# Fitting a helical minibinder to a nucleoid-associated protein

How do you cover exposed hydrophobic side chains on a helix while accommodating the polar groups beside them? That is the problem posed by this nucleoid-associated protein from the Microgenomates group, whose helices mix methionine, leucine and alanine with glutamine and charged residues.

Target sequence: MGLLDGVKQLGDLNQMRKTAQQIQSQLAAERVEVVKQTSKGTLKIVLTGDQKVLEVSLDGVRDYELEAALGEALYKSQMVAASKLQQLSGGMGGLMGGGGQ

Starting binder: SKEKVKKVLERQKEIVEVKLEEAKEEGEDAKLKVKKYKFMIKVYKKMLKIVDKSGDKLSKSAAKEVIEILKDNSAILGPKRVIYIALVVKDALN

Modelled complex:
Amino acid sequence: MGLLDGVKQLGDLNQMRKTAQQIQSQLAAERVEVVKQTSKGTLKIVLTGDQKVLEVSLDGVRDYELEAALGEALYKSQMVAASKLQQLSGGMGGLMGGGGQ
Amino acid sequence: SKEKVKKVLERQKEIVEVKLEEAKEEGEDAKLKVKKYKFMIKVYKKMLKIVDKSGDKLSKSAAKEVIEILKDNSAILGPKRVIYIALVVKDALN
């Protein structure tokens, strides 16, 4: 493996990251809407394409506390994957851990 | 094993290839979806290339590269699928 292969791999990974960011930005502009009839009324939920909560309403009345709670739950769920991958990589990025073992 | 990692990655890539062909038939509103699926296929191909280069068994360095790619692209690939693949990779080292 020559030095040119290492530089090309870094460039490929950086371009991959850039493309992923572009797609995520475009997804953030998209809206996904679900309307369901429930025993408590007409439930409407609107998310962005990258899963941010824009609206949770019942019979046209927004529930801002539920919007915030659902948004937090979705964010935390997404962070589970990042945390698990960090564990599996063995701390490949290398946080300076206190080695109290 | 290395072969199980390859089979899992190939299967995930094939699933996305089917979704890509379906999305192409949905017309103009599927343009972003097509772009996303094409990118996901490139990501799977990159990981398959890394696994193929690691010799008879999956090397620790190849596994780390694959996990880093999964981490960098977890939002697009989806967390459930990413965690599944990562666990298969970890199992292949043991």
């Amino acid at each position: 493996m020559g030095l040119l292969d290492g530089v090309k791999q870094l460039g490929d990974l950086n371009q991959m990251r850039k493309t992923a960011q572009q797609i995520q930005s475009q997804l953030a502009a998209e809206r996904v809407e679900v309307v369901k009839q429930t025993s408590k009324g007409t439930l409407k939920i609107v998310l962005t394409g990258d899963q941010k909560v824009l609206e949770v309403s019942l019979d046209g009345v927004r529930d801002y506390e539920l919007e915030a709670a659902l948004g937090e739950a979705l964010y935390k769920s997404q962070m589970v994957a990042a945390s698990k991958l960090q564990q599996l990589s063995g701390g490949m990025g290398g946080l300076m851990g206190g080695g109290g073992q | 094993s290395k072969e199980k990692v390859k089979k899992v990655l190939e299967r995930q890539k094939e699933i996305v290839e089917v979704k890509l062909e379906e999305a192409k038939e949905e017309g103009e509103d599927a343009k972003l979806k097509v772009k996303k699926y094409k990118f996901m296929i490139k990501v799977y191909k990159k990981m398959l290339k890394i696994v193929d280069k690691s010799g008879d068994k999956l090397s620790k360095s190849a596994a780390k590269e694959v996990i880093e790619i999964l981490k960098d692209n977890s939002a697009i690939l989806g967390p459930k699928r990413v965690i599944y693949i990562a666990l298969v990779v970890k199992d292949a080292l043991n």

All structures and binding effects described here come from a prediction model, not from bench experiments. Each mutant is built on the best design so far and compared with it. Swapped residues belong to the binder, and the residues they contact belong to the target.

## Lys35→Arg and Asn73→Thr

Lys35, on binder helix 2, lies against target Ile23 and hydrogen-bonds to Gln26. Asn73, on helix 3, only grazes Met16 and Ala20.

Predicted affinity is higher, and both swaps stay. Arg35 keeps the old contacts and adds a hydrogen bond to Gln22, while Thr73 and binder Ile69 settle against Met16. Arginine's branched tip can bridge two amides, and threonine's methyl suits methionine, so either swap could be responsible.

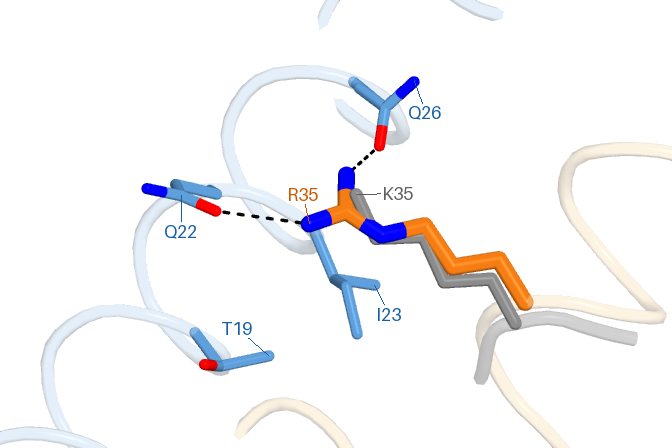
Lys35→Arg beside target Thr19, Gln22, Ile23 and Gln26, with the old side chain gray, the new one orange and target residues blue. The close-ups each come from a single predicted structure, whose polar contacts are dashed; the text goes by what most predictions agree on, which may be fewer bonds.

## Leu32→Ala, Lys46→His and Glu68→Tyr

Leu32 rests on target Gln26, Leu27 and Glu30. Lys46 touches Met16 and forms a salt bridge with Asp12, and Glu68 hydrogen-bonds to Ser89.

The combination is predicted to impair binding severely. No reliable complex emerges, so I can only infer that alanine covers too little surface, or that mostly neutral histidine gives up the salt bridge.

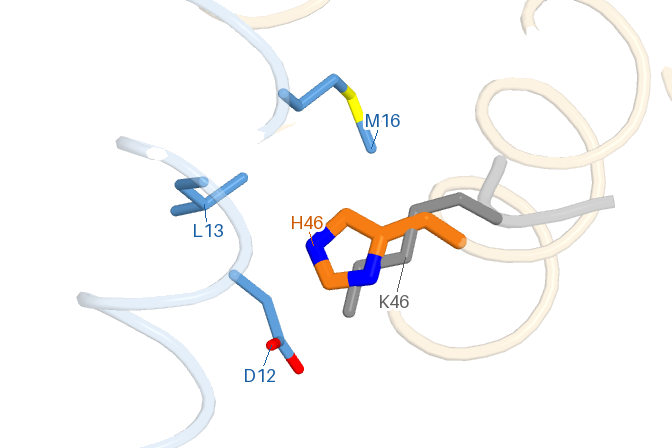
Lys46→His near target Asp12, Leu13 and Met16.

## Phe39→Asn, Lys46→Tyr and Val89→Ile

From helix 2, Phe39 spans target Met16, Thr19, Ala20 and Ile23, and Lys46 pairs with Asp12. Val89, on helix 4, brushes Met92.

Predicted affinity is far lower, and the binder's placement is uncertain. Losing both an aromatic cover and a charge pair is a plausible cause.

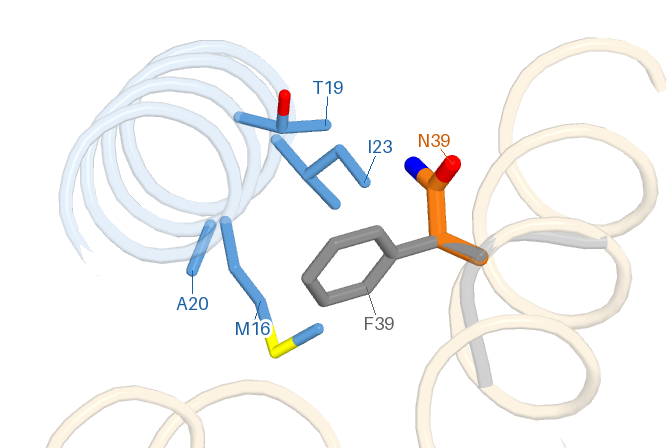
Phe39→Asn, overlaid on the earlier pose, with target Met16, Thr19, Ala20 and Ile23.

## Val43→Pro and Ile69→Leu

Val43 and Ile69 reach target Met16 from different helices, and Ile69 also meets Leu13.

This mutant has much lower predicted affinity and no dependable pose. I suspect proline, which lacks the backbone NH that helix 2 needs, although the leucine is not tested separately.

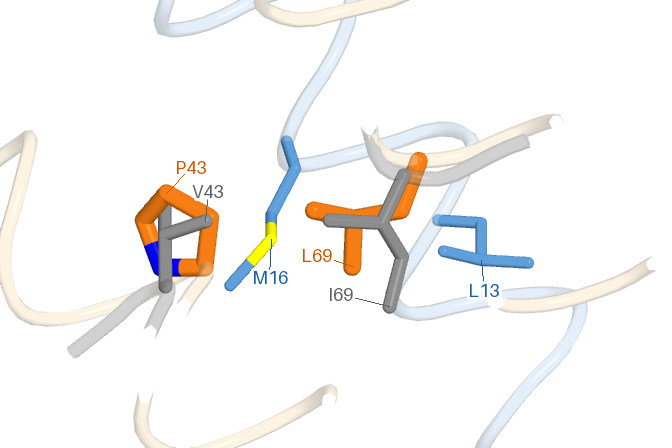
Val43→Pro and Ile69→Leu around target Leu13 and Met16.

## Lys64→Asn, Ala75→Glu and Pro79→Thr

Lys64 leans on target Met96, while Ala75 and Pro79 just reach Gln24 and Ala81, respectively.

Predicted affinity hardly moves, so the swaps are dropped. Glu75 and Thr79 meet their partners more fully, but Asn64 withdraws from Met96 and binder Ile67 loses Met92. Gains and losses may cancel.

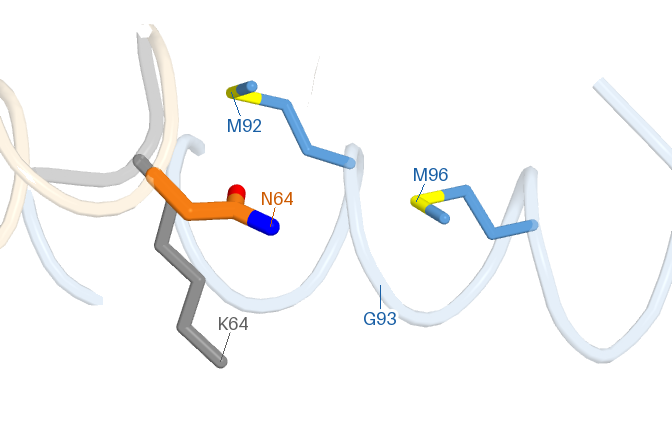
Lys64→Asn near target Met92, Gly93 and Met96.

## Lys36→Tyr, Ile76→Ala and Lys90→Leu

Lys36 contacts target Ile23, Ile76 covers Ala20, Ile23 and Gln24, and Lys90 lies along Leu88.

Predicted affinity falls steeply, leaving no trustworthy complex. Alanine may leave a gap over Ala20, or tyrosine may crowd Ile23.

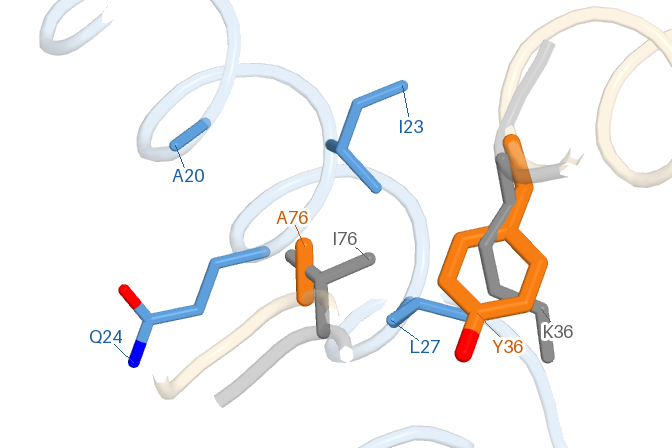
Ile76→Ala and Lys36→Tyr with target Ala20, Ile23, Gln24 and Leu27.

## Ser74→Arg and Ile76→Val

On helix 3, Ser74 scarcely reaches target Leu85, and Ile76 sits over Ala20, Ile23 and Gln24.

The pair is predicted to improve binding and is carried forward. Arg74 stretches across Ala82 and Leu85, while Val76 still covers Ala20 and Ile23. Binder Ile67 gains Leu85 and Leu88, and Leu70 gains Leu85, though Ile69 loses Leu13. Arginine's long aliphatic stem probably adds packing, while valine keeps a branched hydrophobic shape that alanine lacks.

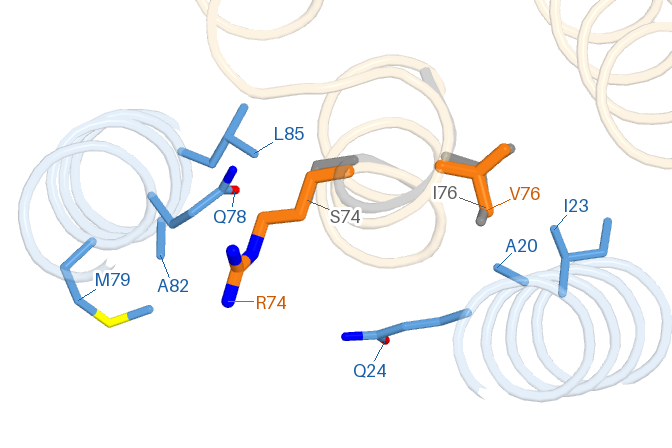
Ile76→Val and Ser74→Arg among target Ala20, Ile23, Gln24, Ala82 and Leu85.

## Lys46→Arg, Thr73→Val and Val76→Glu

Lys46 pairs with target Asp12, Thr73 touches Met16, and Val76 covers Ala20 and Ile23.

Predicted affinity is much lower, without a credible binding mode. The likeliest cause is Glu76, since burying a carboxylate against nonpolar side chains strips its water and offers no partner.

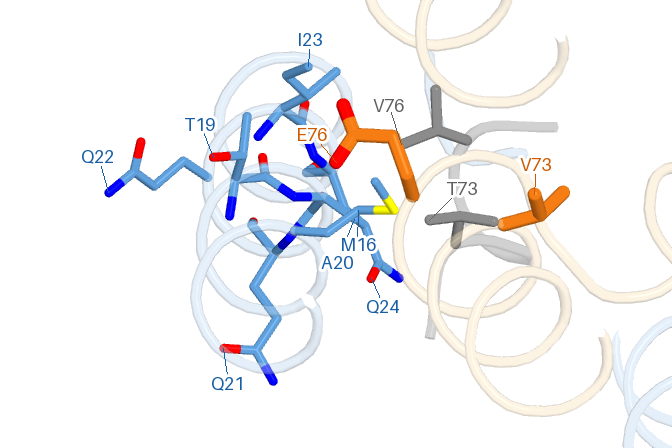
Val76→Glu and Thr73→Val, overlaid on the earlier pose, near target Met16, Ala20 and Ile23.

## Lys13→Leu and Phe39→Leu

Lys13, on helix 1, has no consistent target contact. Phe39 covers Met16, Thr19, Ala20 and Ile23.

These swaps are predicted to impair binding. Leu39 reaches the same residues, but binder Val43, Ile69 and Thr73 all lose Met16. The ring may therefore organize the surrounding packing in a way leucine cannot.

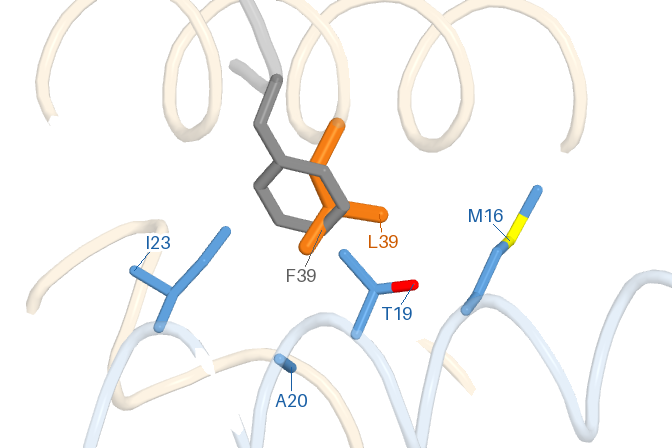
Phe39→Leu against target Met16, Thr19, Ala20 and Ile23.

## Asp72→Ser and Lys90→Phe

Asp72 sits against target Leu13 and Arg17, and Lys90 against Leu88.

With predicted affinity essentially unchanged, neither swap is kept. Ser72 hydrogen-bonds to Arg17 and Phe90 adds Met92, but binder Val43 and Lys46 lose Met16, perhaps offsetting those gains.

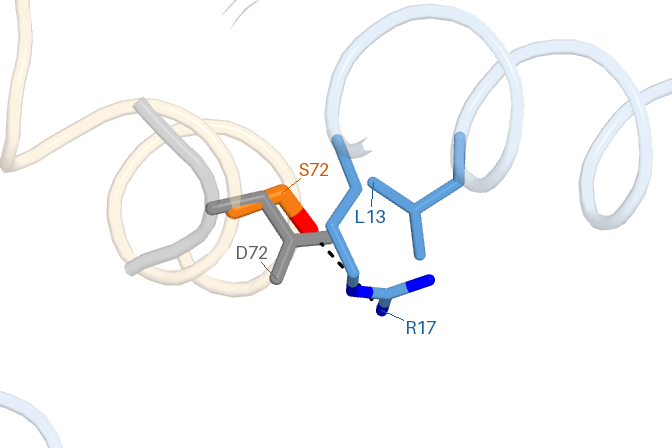
Asp72→Ser beside target Leu13 and Arg17.

## Phe39→Ser and Glu68→Phe

Phe39 lies between target Met16 and Ile23, whereas Glu68 now only skims Leu13 and Ser89.

A large drop in predicted affinity follows, and the pose is unresolved. Serine is probably too small and polar to replace the ring, and a phenylalanine at 68 does not compensate.

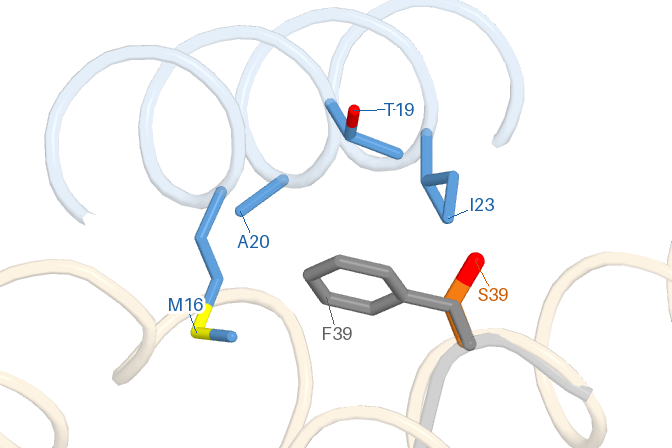
Phe39→Ser, overlaid on the earlier pose, with target Met16, Thr19, Ala20 and Ile23.

## Glu65→Gln and Leu93→Ala

Glu65 grazes target Gln9, and Leu93, on helix 4, has no lasting contact.

Predicted affinity is about the same, so the best design so far stands. Gln65 remains marginal, and Ala93 meets Met92. Both positions seem peripheral.

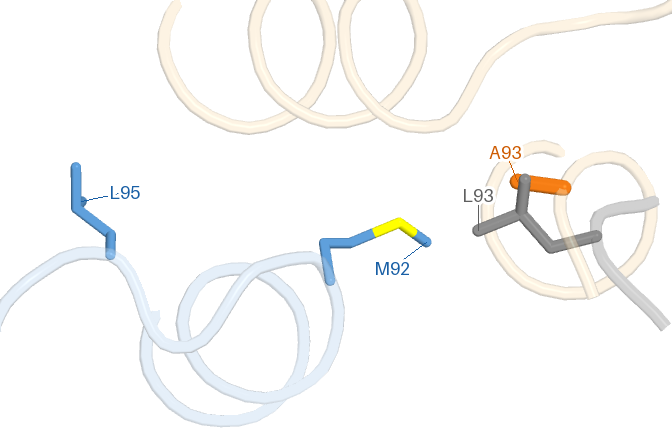
Leu93→Ala near target Met92 and Leu95.

## Glu65→Leu, Lys71→Glu and Tyr84→Glu

Glu65 just reaches target Gln9. Lys71 rests on Leu85 and hydrogen-bonds to Gln86 and Ser89, while Tyr84 has no regular partner.

Here predicted affinity is higher, and all three swaps are retained. Glu71 keeps Leu85 and Ser89, Leu65 brushes Leu13, and Glu84 stays unengaged. Elsewhere, binder Lys46 gains a hydrogen bond to Gln9, Lys64 reaches Met92, and Ile69 recovers Leu13. A small repositioning may be involved, but the contacts do not single out a cause.

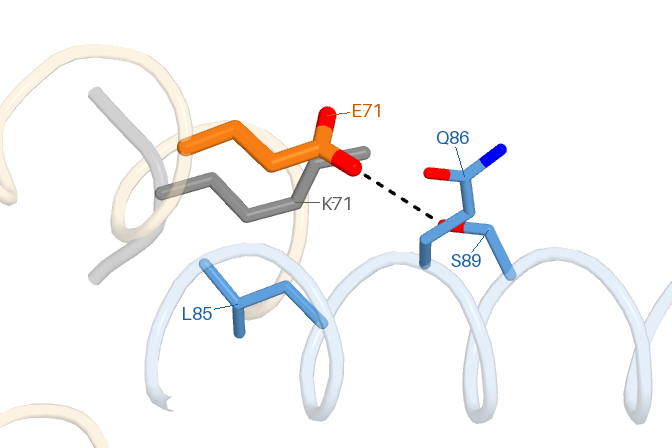
Lys71→Glu beside target Leu85, Gln86 and Ser89.

## Glu68→Gln and Ala75→Gly

Glu68 lightly touches target Leu13, and Ala75 rests on Gln24.

No real change in binding is predicted, and the swaps are set aside. Gln68 loses its contact and Gly75 only skims Gln24, suggesting that these contacts contribute little.

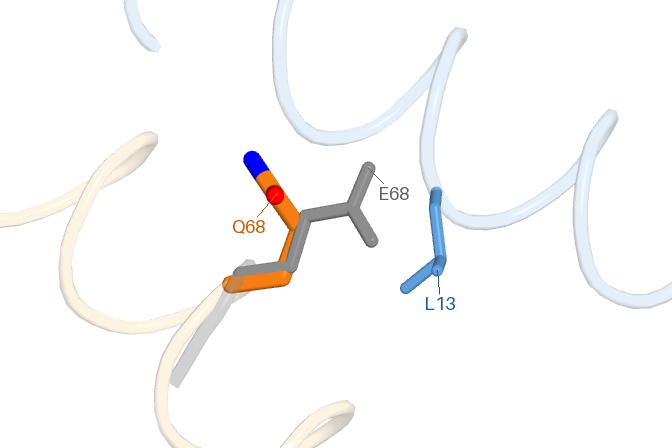
Glu68→Gln near target Leu13.

## Lys46→Phe and Ile67→Glu

Lys46 engages target Gln9, Asp12 and Met16. Ile67 nestles among Leu85, Leu88 and Met92.

Predicted affinity is lower. Phe46 contacts Asp12, Leu13 and Met16 but cannot supply the salt bridge or hydrogen bond. Glu67 trades Met92 for Ser89 and puts a charge beside leucines. Either mismatch could explain the loss.

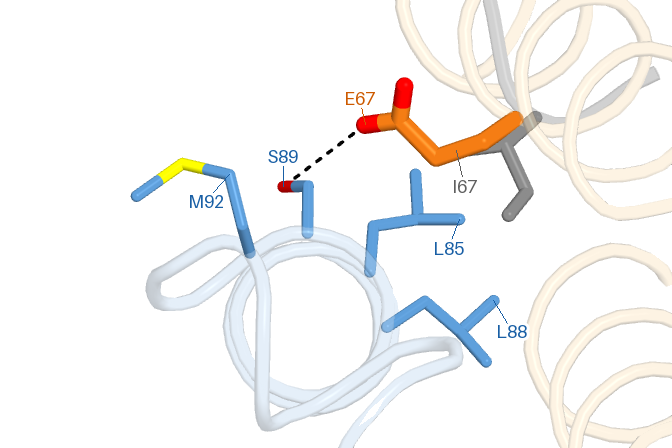
Ile67→Glu among target Leu85, Leu88, Ser89 and Met92.

## Asp72→Glu and Thr73→Trp

Asp72 forms a salt bridge with target Arg17, and Thr73 sits against Met16.

This pair is predicted to impair binding greatly. Glu72 preserves the bridge, and Trp73 spreads over Leu13, Met16 and Arg17. However, binder Ile69 loses Leu13 and Met16, and Ala75 loses Gln24, so the bulky indole probably displaces packing that already fits.

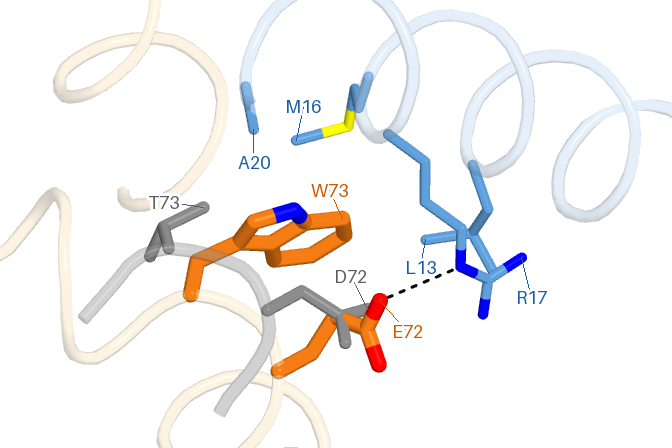
Thr73→Trp and Asp72→Glu with target Leu13, Met16, Arg17 and Ala20.

## Phe39→Gln and Glu71→Arg

Phe39 covers target Met16, Thr19, Ala20 and Ile23. Glu71 touches Leu85 and hydrogen-bonds to Ser89.

Predicted affinity is far lower. Gln39 retains only Thr19 and Ile23, and Arg71 makes only glancing contacts. Poorer hydrophobic coverage fits the other mutants at position 39, although each also carries changes elsewhere.

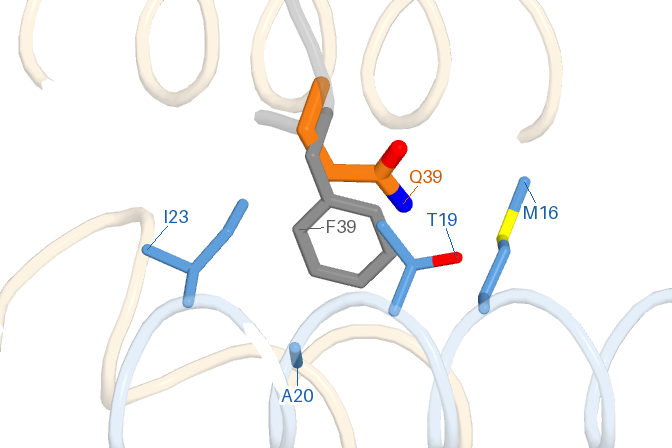
Phe39→Gln against target Met16, Thr19, Ala20 and Ile23.

## What this target wants from a binder

The best design overall combines Lys35→Arg, Glu65→Leu, Lys71→Glu, Asn73→Thr, Ser74→Arg, Ile76→Val and Tyr84→Glu. Its interface is confidently modelled, and its predicted affinity is far higher than the starting binder's.

Final binder: SKEKVKKVLERQKEIVEVKLEEAKEEGEDAKLKVRKYKFMIKVYKKMLKIVDKSGDKLSKSAAKLVIEILEDTRAVLGPKRVIEIALVVKDALN

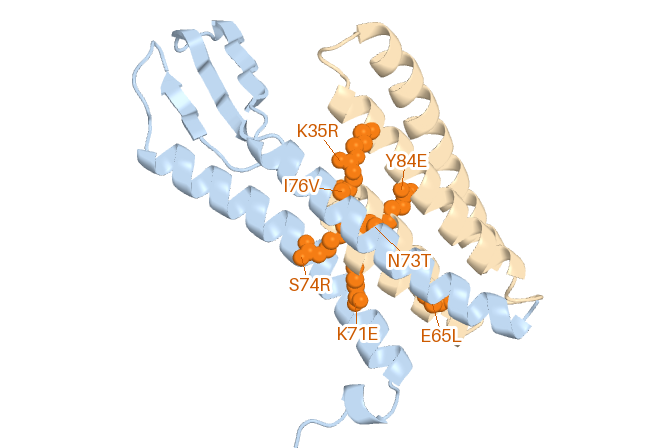
The final complex, with the target pale blue, the binder pale orange and the changed side chains as orange spheres.

The predictions favor close hydrophobic coverage of two target patches. Over Met16, Ala20 and Ile23, they favor an aromatic ring at binder position 39, supported by compact, branched residues at 43, 69, 73 and 76. Over Ala82, Leu85, Leu88 and Met92, they favor aliphatic residues at 67 and 70 and a long side chain at 74.

Around the rim, the favored design has arginine at 35 for target Gln22 and Gln26, and lysine at 46 for Gln9 and Asp12. Binder Asp72 pairs with Arg17 but appears replaceable.

Because the swaps come in groups, these preferences are inferences. With that caveat, the predictions argue against smaller or polar residues at 39, proline at 43, losing the charge at 46, carboxylates at 67 or 76, alanine at 76, and a bulky ring at 73.